Fitting a nanobody to a tRNA-binding domain

A glutamate on a short helix marks our site, a charged side chain beside a hydrophobic patch. It belongs to the tRNA-binding domain of the phenylalanine--tRNA ligase beta subunit from Ralstonia nicotianae.

The target reads: APPFSQIVVGHVVEVNKHPDADRLNVCKVDAGTGELLQIVCGAPNVSVGIKVPCALVGAELPPGDDGKPFKIKIGKLRGVESYGMLCSARELKLSEEHGGLLILPEDTPVGADIR

The starting nanobody reads: EVQLVESGGGLVQPGGSLTLSCAASGFTFSIAYMAWYRQAPGKKRELVAGIDDYGRTDYADSVKGRFTISRDNAKNSVYLQMNSLRAEDTAVYYCAASRLTTYPTEDADYWGQGTLVTVSS

Folding the sequences together gives this model.
């Protein structure tokens, strides 16, 4: 089985610049949960309309070099709350690619488990 | 295993400059978010500067224009150039690393032992 859980297809519907951090964006993401999720994202390729892996609160990412899994929590990043994580392929251990978020095909169903 | 080793701290006069260095090992440095934090006596640890794997930087308002963070992926090192130092910059400075660069975190995954910077007449 893939080494992660609770990661679904998210559709980025809004991107706004973070008020206090130049490299961050505050996004609204449709992850099929019934409400848009506010997620703060530091990836260079986030834009309105893309579909990406969205790790929900409670999701576990693959263990890093230290062998410890990472669990997604509600975050507060420079004063803005974040209710999930938008993921790259490298962060999910799906490839070595180092180009930002993993962009999924446009026809990928929102909310589908990406495993 | 994971190690972050800071150096370059010391005593400096107000208006002076120091360069802090942090040598990293035990993790994939080139894709990590690297940062400097500081903690003054009796205060909470605060982010000073960060730099992601794309080279984009982030600074606390109190240090903007005076401090510059940089990284050298070939040497697995991150640096903090501190100029125009003030008494309020006195603190222990910590090198820190986070493995998730697309997810900005308030807590780093790995921490160094710290290097003391004292700004005093």
């Amino acid at each position: 089985a893939p080494p992660f859980s609770q990661i679904v297809v998210g559709h980025v519907v809004e991107v706004n610049k973070h008020p206090d951090a130049d490299r961050l964006n505050v996004c609204k993401v449709d992850a099929g949960t019934g409400e848009l999720l506010q997620i703060v994202c530091g990836a260079p390729n986030v834009s309105v309309g893309i579909k990406v892996p969205c790790a929900l609160v409670g999701a576990e990412l693959p263990p890093g070099d230290d062998g410890k899994p990472f669990k997604i929590k509600i975050g507060k990043l420079r004063g803005v709350e974040s209710y999930g994580m938008l993921c790259s392929a490298r962060e999910l251990k799906l490839s070595e690619e180092h180009g930002g978020l993993l962009i999924l095909p446009e026809d990928t169903p929102v909310g589908a488990d990406i495993r | 295993e994971v190690q972050l080793v800071e150096s370059g701290g010391g005593l400096v006069q107000p208006g002076g400059s120091l360069t802090l260095s942090c040598a990293a090992s035990g993790f994939t440095f080139s894709i990590a978010y690297m940062a400097w934090y500081r903690q003054a006596p009796g205060k909470k640890r605060e982010l000073v500067a960060g730099i992601d794997d794309y080279g984009r930087t982030d600074y606390a308002d109190s240090v903007k224009g005076r401090f510059t963070i940089s990284r050298d992926n070939a040497k697995n090192s991150v640096y903090l150039q501190m100029n125009s130092l003030r008494a309020e910059d006195t603190a222990v400075y910590y090198c820190a690393a986070s493995r998730l660069t697309t997810y900005p975190t308030e807590d780093a995954d790995y921490w160094g032992q710290g290097t003391l910077v004292t700004v005093s007449s």

Every structure and outcome here is computed, and no binding has been measured. Numbering is sequential along each chain, without an antibody scheme.

That glutamate is the target's E91, and the patch is its L61, F70 and M85. The binder's CDR3 covers both, while CDR1 meets target D65 and CDR2 meets target P44 and H98. Each variant carries binder substitutions made on the incumbent, the best design so far, and they are kept only if it is predicted to do better.

We begin with T101V in CDR3, where the threonine hydrogen-bonds to target E91 through its backbone. Per the model, T101V probably does not alter affinity. Valine makes the same bond, presumably because a backbone contact has no need of the side-chain hydroxyl. Threonine stays.

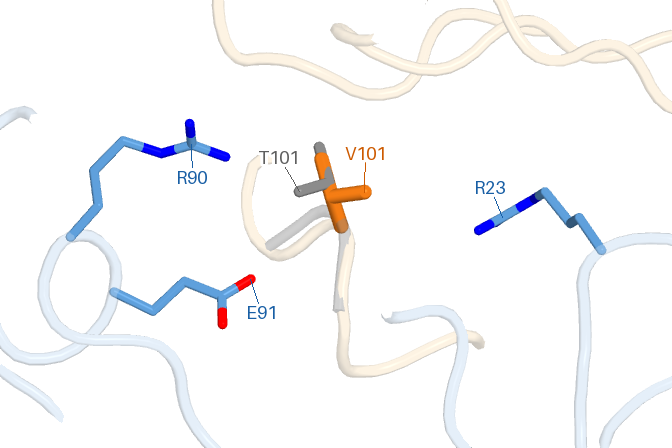
T101V near target R23, R90 and E91, with the old side chain gray, the new one orange and target residues blue. In every panel, a dashed line is a polar contact in that particular model; the text follows the consensus of the predictions, so the two can differ.

In D53Y+Y110W, the CDR2 aspartate starts out hydrogen-bonded to target H98, and the CDR3 tyrosine to target D66. Predicted affinity, set against the incumbent, comes out behind. The model cannot place this binder reliably, so there are no contacts to explain the loss.

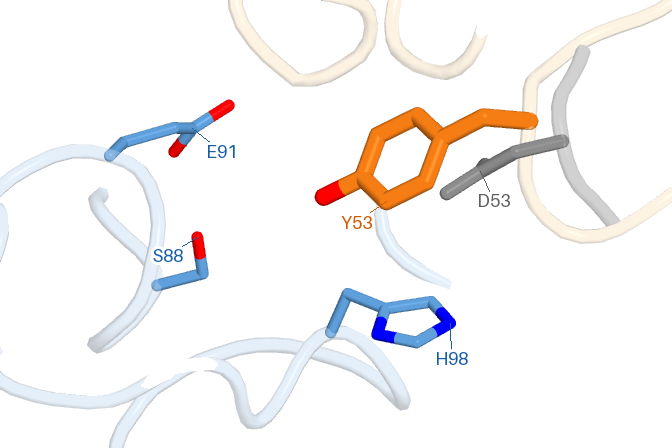
D53Y with target S88, E91 and H98.

Now take F29D+R56Q. The CDR1 phenylalanine has no regular partner, while the CDR2 arginine bonds to the target's G42 backbone, rests on its P44 and sits near its positively charged R23. The predicted binding verdict: improved. Binder D29 forms a salt bridge with target K93 and a backbone hydrogen bond to target D65, despite their like charges. Binder Q56 keeps the G42 bond and settles against target R23. A new charge pair and relief of repulsion could both contribute, and both substitutions go forward.

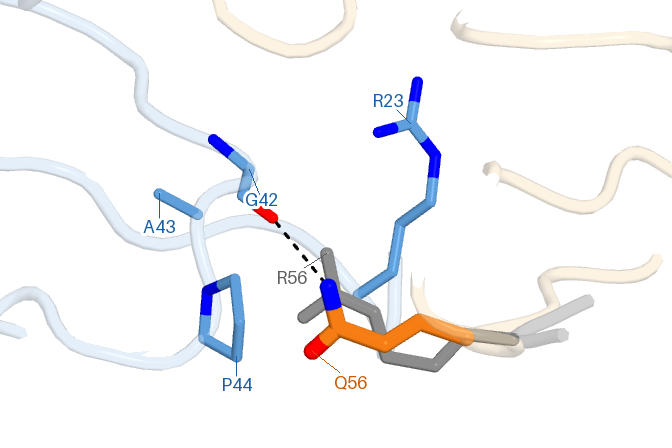
R56Q with target R23, G42, A43 and P44.

T102N changes a CDR3 threonine that now lies against target C41. Engagement with the target likely remains steady in the model. Asparagine hydrogen-bonds to the target's A43 backbone and E91, but binder Y54 loses its bond to target G100, so gains and losses may cancel. The incumbent stands.

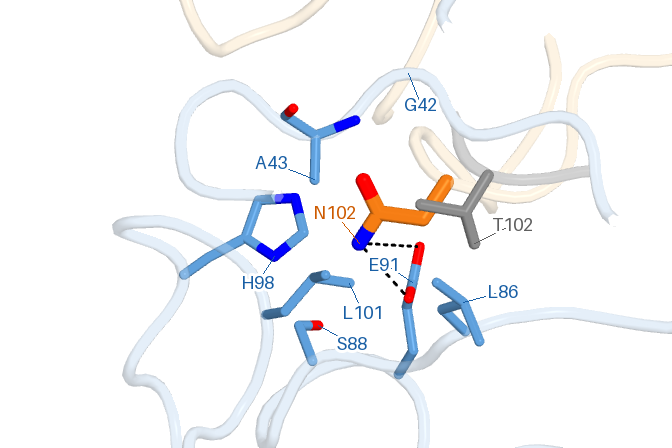
T102N with target G42, A43, L86 and E91.

In Y33F+L100F+A108S, the CDR1 tyrosine leans on target R23, the CDR3 leucine covers the hydrophobic patch and E91, and the alanine has no consistent contact. Per the model, the trio probably boosts affinity. Both phenylalanines keep their predecessors' partners, the serine finds none, and binder D58 trades a salt bridge with target R23 for one with R78. An aromatic ring may fill the patch better, though we cannot separate the three effects. This becomes the incumbent.

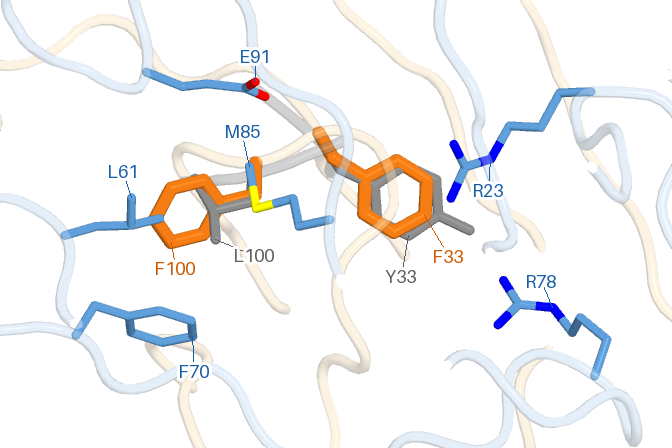
L100F and Y33F with target R23, L61, F70, M85 and E91.

Consider Y54Q+D107H+Y110K. Binder Y54 lies across target P44, H98 and G99 and bonds to the G100 backbone. In CDR3, Y110 bonds to the target's D66 backbone and D107 has no stable partner. Computed affinity comes out behind the incumbent's. The glutamine only grazes H98, and neither new CDR3 residue holds a contact, which suggests that at least one tyrosine is doing useful work.

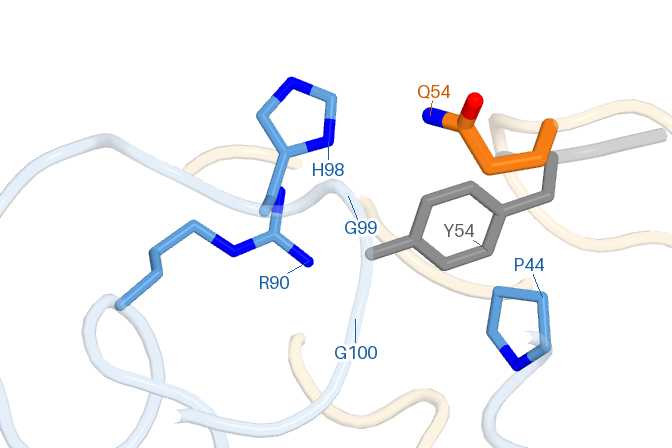
Y54Q with target P44, H98, G99 and G100.

T102N+D109A revisits the threonine, here touching target C41 and G42, along with a CDR3 aspartate that makes no lasting contact. The modelled verdict on binding: improved. The asparagine hydrogen-bonds to the target backbone at G42, A43 and L86, a job suited to an amide that both donates and accepts. Yet T102N alone is neutral on the earlier incumbent, so the gain may depend on removing the aspartate or on the intervening substitutions. We keep both.

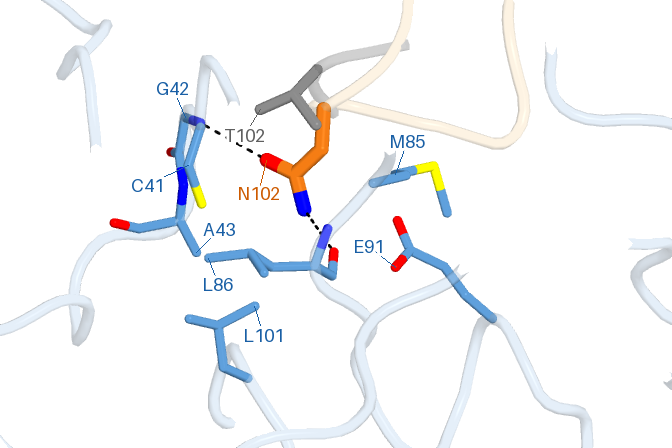
T102N with target C41, G42, A43, M85 and L86.

D58M+R99Y replaces two charged residues. The CDR2 aspartate forms a salt bridge with target R78, and the CDR3 arginine bonds to the target backbone at P62 and E91. Predicted engagement likely fades sharply. No dependable arrangement of the complex emerges, so we can only suspect that one or both polar anchors matter.

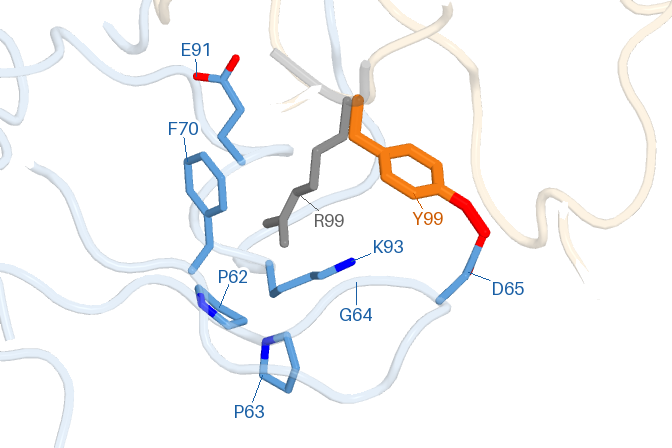
R99Y with target P62, G64, E91 and K93.

T28H alters a CDR1 threonine that holds target D65 through both backbone and side chain. Per the model, affinity probably does not change. Histidine reproduces both bonds, so either polar side chain seems adequate, and threonine remains.

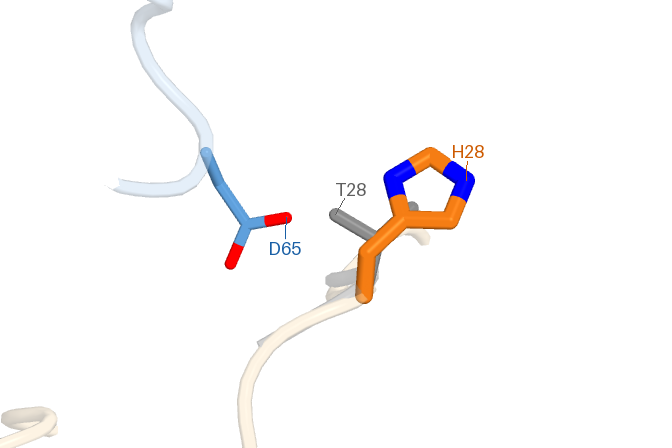
T28H with target D65.

In S30K+F33K+Y59Q, the CDR1 serine and phenylalanine rest against target R90 and R23 respectively, and the CDR2 tyrosine brushes target R78. Expected affinity falls behind the incumbent's. Binder K30 still reaches R90, but the other two positions lose touch with the target. Lysines are plausibly poor neighbours for these arginines.

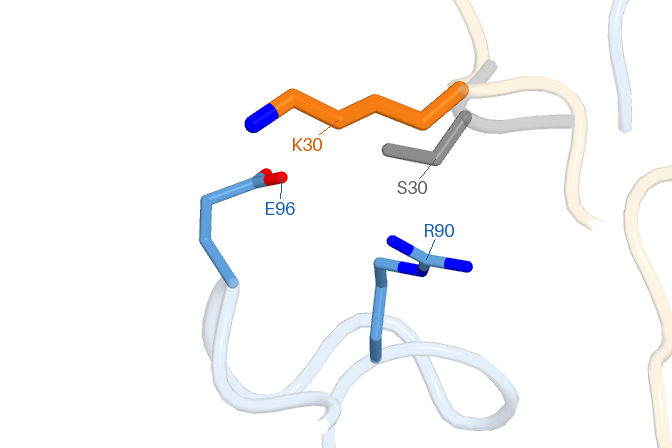
S30K with target R90 and E96.

F100N+S108T changes the ring on the hydrophobic patch and a serine that by now touches target F70. The predicted binding verdict: much worse. Asparagine hydrogen-bonds to target E91 and still meets F70, but gives up L61 and M85, while threonine loses the serine's contact. A small polar group probably cannot make up for the lost nonpolar packing.

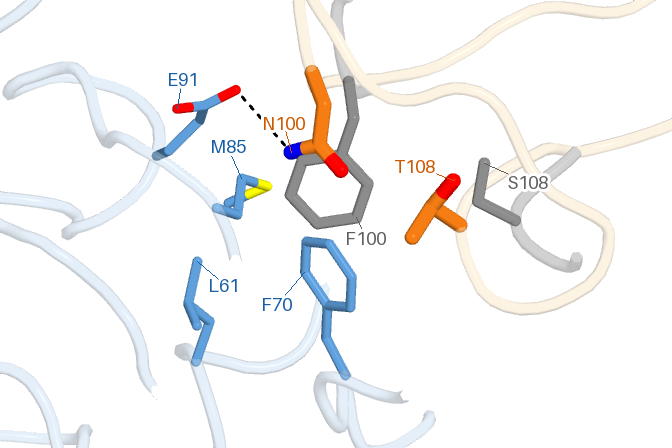
F100N and S108T with target L61, F70, M85 and E91.

With D29Y+P104Y, we replace the aspartate that holds target D65 and K93, and a CDR3 proline seated on target G75 and L77. Engagement likely weakens, according to the model. Binder Y29 touches D65 without the hydrogen bonds or the K93 salt bridge, and binder Y104 only skims L77. Lost polar contacts, excess bulk or both could be responsible.

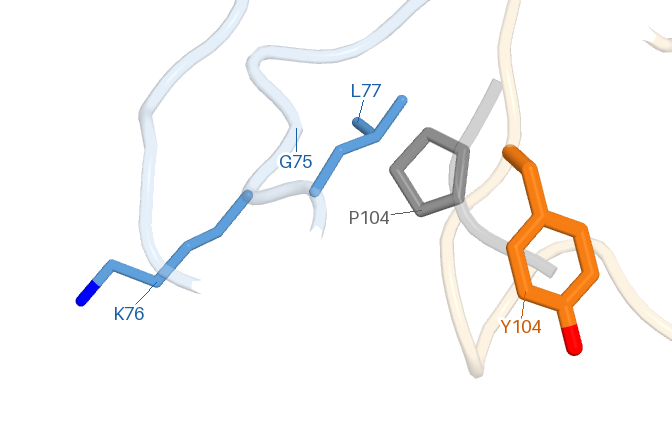
P104Y with target G75, K76 and L77.

Y54D+Q56D+A109L changes the tyrosine on target P44, H98 and G100, the glutamine bonded to target G42, and an alanine without a regular partner. Per the model, this probably lowers affinity. None of the new residues keeps a contact. Aspartates may be too short here, and costly to strip of water against a largely uncharged surface.

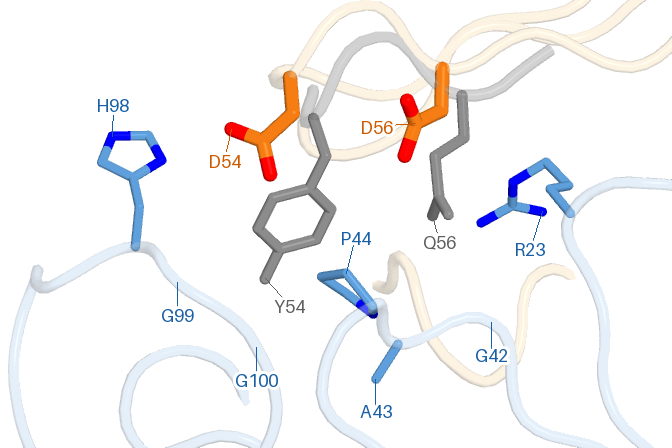
Y54D and Q56D with target G42, P44, H98 and G100.

In S30G+F100I+Y103W, the serine touches target R90 and the phenylalanine covers the patch. The CDR3 tyrosine nestles against target F70, I72 and M85 and bonds to the K73 backbone. Modelled affinity trails the incumbent's. Glycine scarcely reaches R90, isoleucine loses L61 and E91, and tryptophan loses M85 and the hydrogen bond. Shape appears to matter as well as hydrophobicity.

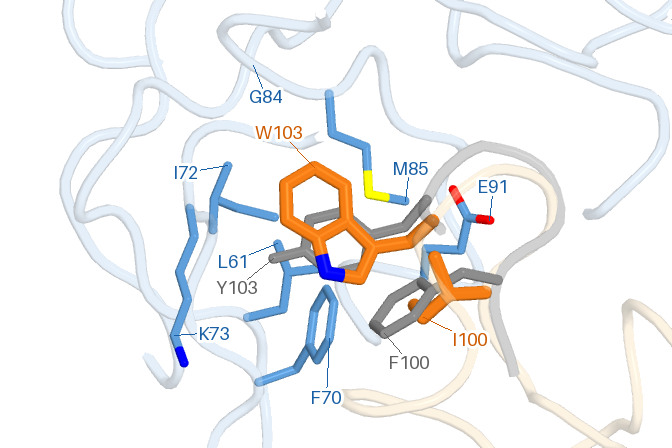
Y103W and F100I with target L61, F70, I72, K73 and M85.

F27S+Y103W pairs the same tyrosine substitution with a change to a CDR1 phenylalanine that grazes target D65. The computed verdict on binding: worsened. Serine grazes D65 too, but tryptophan now only brushes target L77, and binder T28 loses its bonds to D65. The binder seems to shift, perhaps because tryptophan fits poorly or because the phenylalanine supports CDR1.

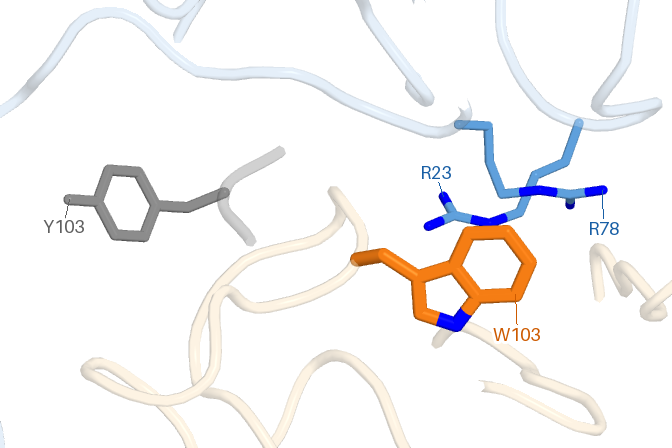
Y103W with target R23 and R78, the old binder overlaid on the new pose.

Turn to D52Y+D53W+T101Q. Binder D52 lightly touches target R23 and G42, binder D53 pairs with target R90 and bonds to H98, and the threonine's backbone bonds to R23. Predicted engagement likely fades. Tyrosine skims target L24, tryptophan meets H98 without the polar bonds, and glutamine bonds to target E91 and G99. Two large rings may disturb CDR2, since binder Y54 also leaves target P44.

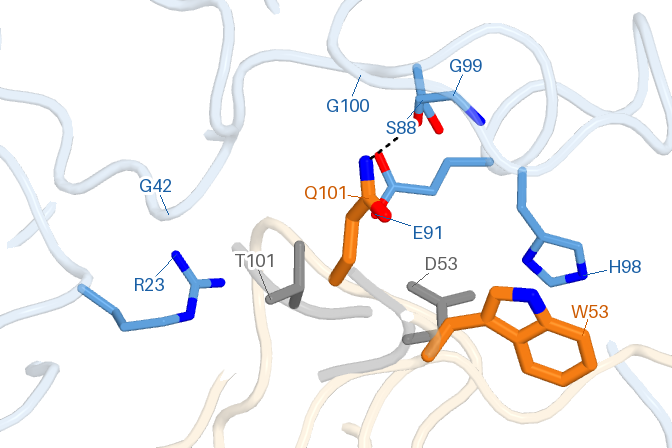
T101Q and D53W with target R23, E91, H98 and G99.

D52E+R99S+P104A changes that lightly engaged aspartate, the arginine bonded to target P62 and E91, and the proline on target G75 and L77. Per the model, affinity probably drops steeply, and the complex is too uncertain to read contacts from. Both variants that remove binder R99 fare very badly, which implicates it without isolating it.

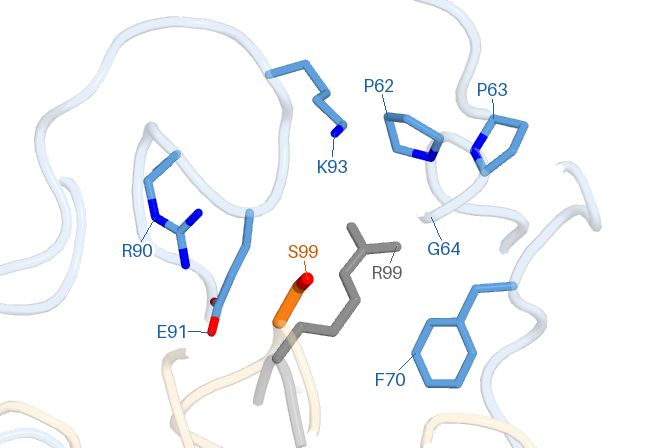
R99S with target P62, G64, E91 and K93.

P104V changes only the proline on target G75 and L77. Predicted affinity, set against the incumbent, comes out ahead. Valine makes just glancing contact with target R23 and L77, which hardly explains the gain. Elsewhere, binder T101 regains its backbone bond to target E91 and binder D58 bonds to the target's D22 backbone, while other contacts lapse. Perhaps the loop settles differently without proline's ring. Valine is kept.

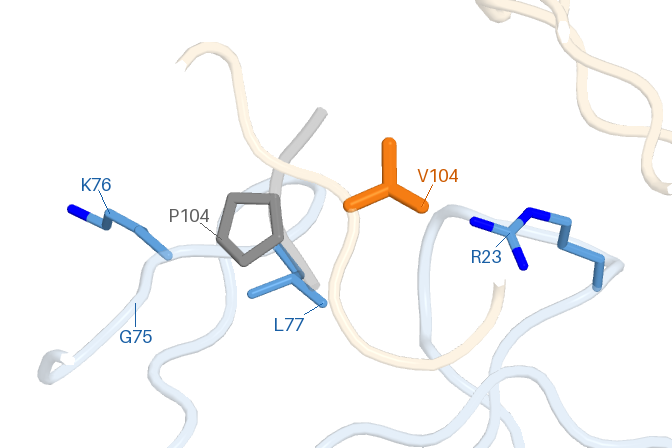
P104V with target R23, G75, K76 and L77.

That variant is the best overall, predicted to be far better than the start, and it carries F29D+Y33F+R56Q+L100F+T102N+P104V+A108S+D109A.

Its sequence is: EVQLVESGGGLVQPGGSLTLSCAASGFTDSIAFMAWYRQAPGKKRELVAGIDDYGQTDYADSVKGRFTISRDNAKNSVYLQMNSLRAEDTAVYYCAASRFTNYVTEDSAYWGQGTLVTVSS

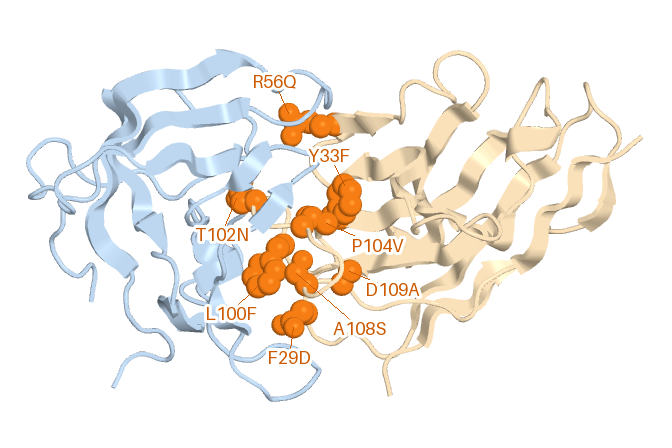
The whole final complex, with the target pale blue, the binder pale orange and side chains that differ from the start as orange spheres.

So what does this target want? The predictions favor a CDR3 that lays F100 and Y103 on the hydrophobic patch, with R99 and N102 hydrogen-bonding to target backbone and positions 101 and 102 engaging target E91. They prefer valine to proline at binder position 104, the only gain traced to a single substitution.

Around that core, they favor a hydrogen-bonding side chain at binder position 28 for target D65, a ring at 33 against target R23, and aspartates at 29, 53 and 58 facing target K93, R90 and R78 respectively. In CDR2, tyrosine at 54 and a neutral amide at 56 suit the surface around target P44.

What to avoid is less certain, because it comes from combined substitutions. The predictions disfavor removing the binder's R99, putting smaller side chains at 100 or tryptophan at 103, crowding 52 and 53 with rings, placing aspartates at 54 and 56, and bringing lysines up to the target's arginines.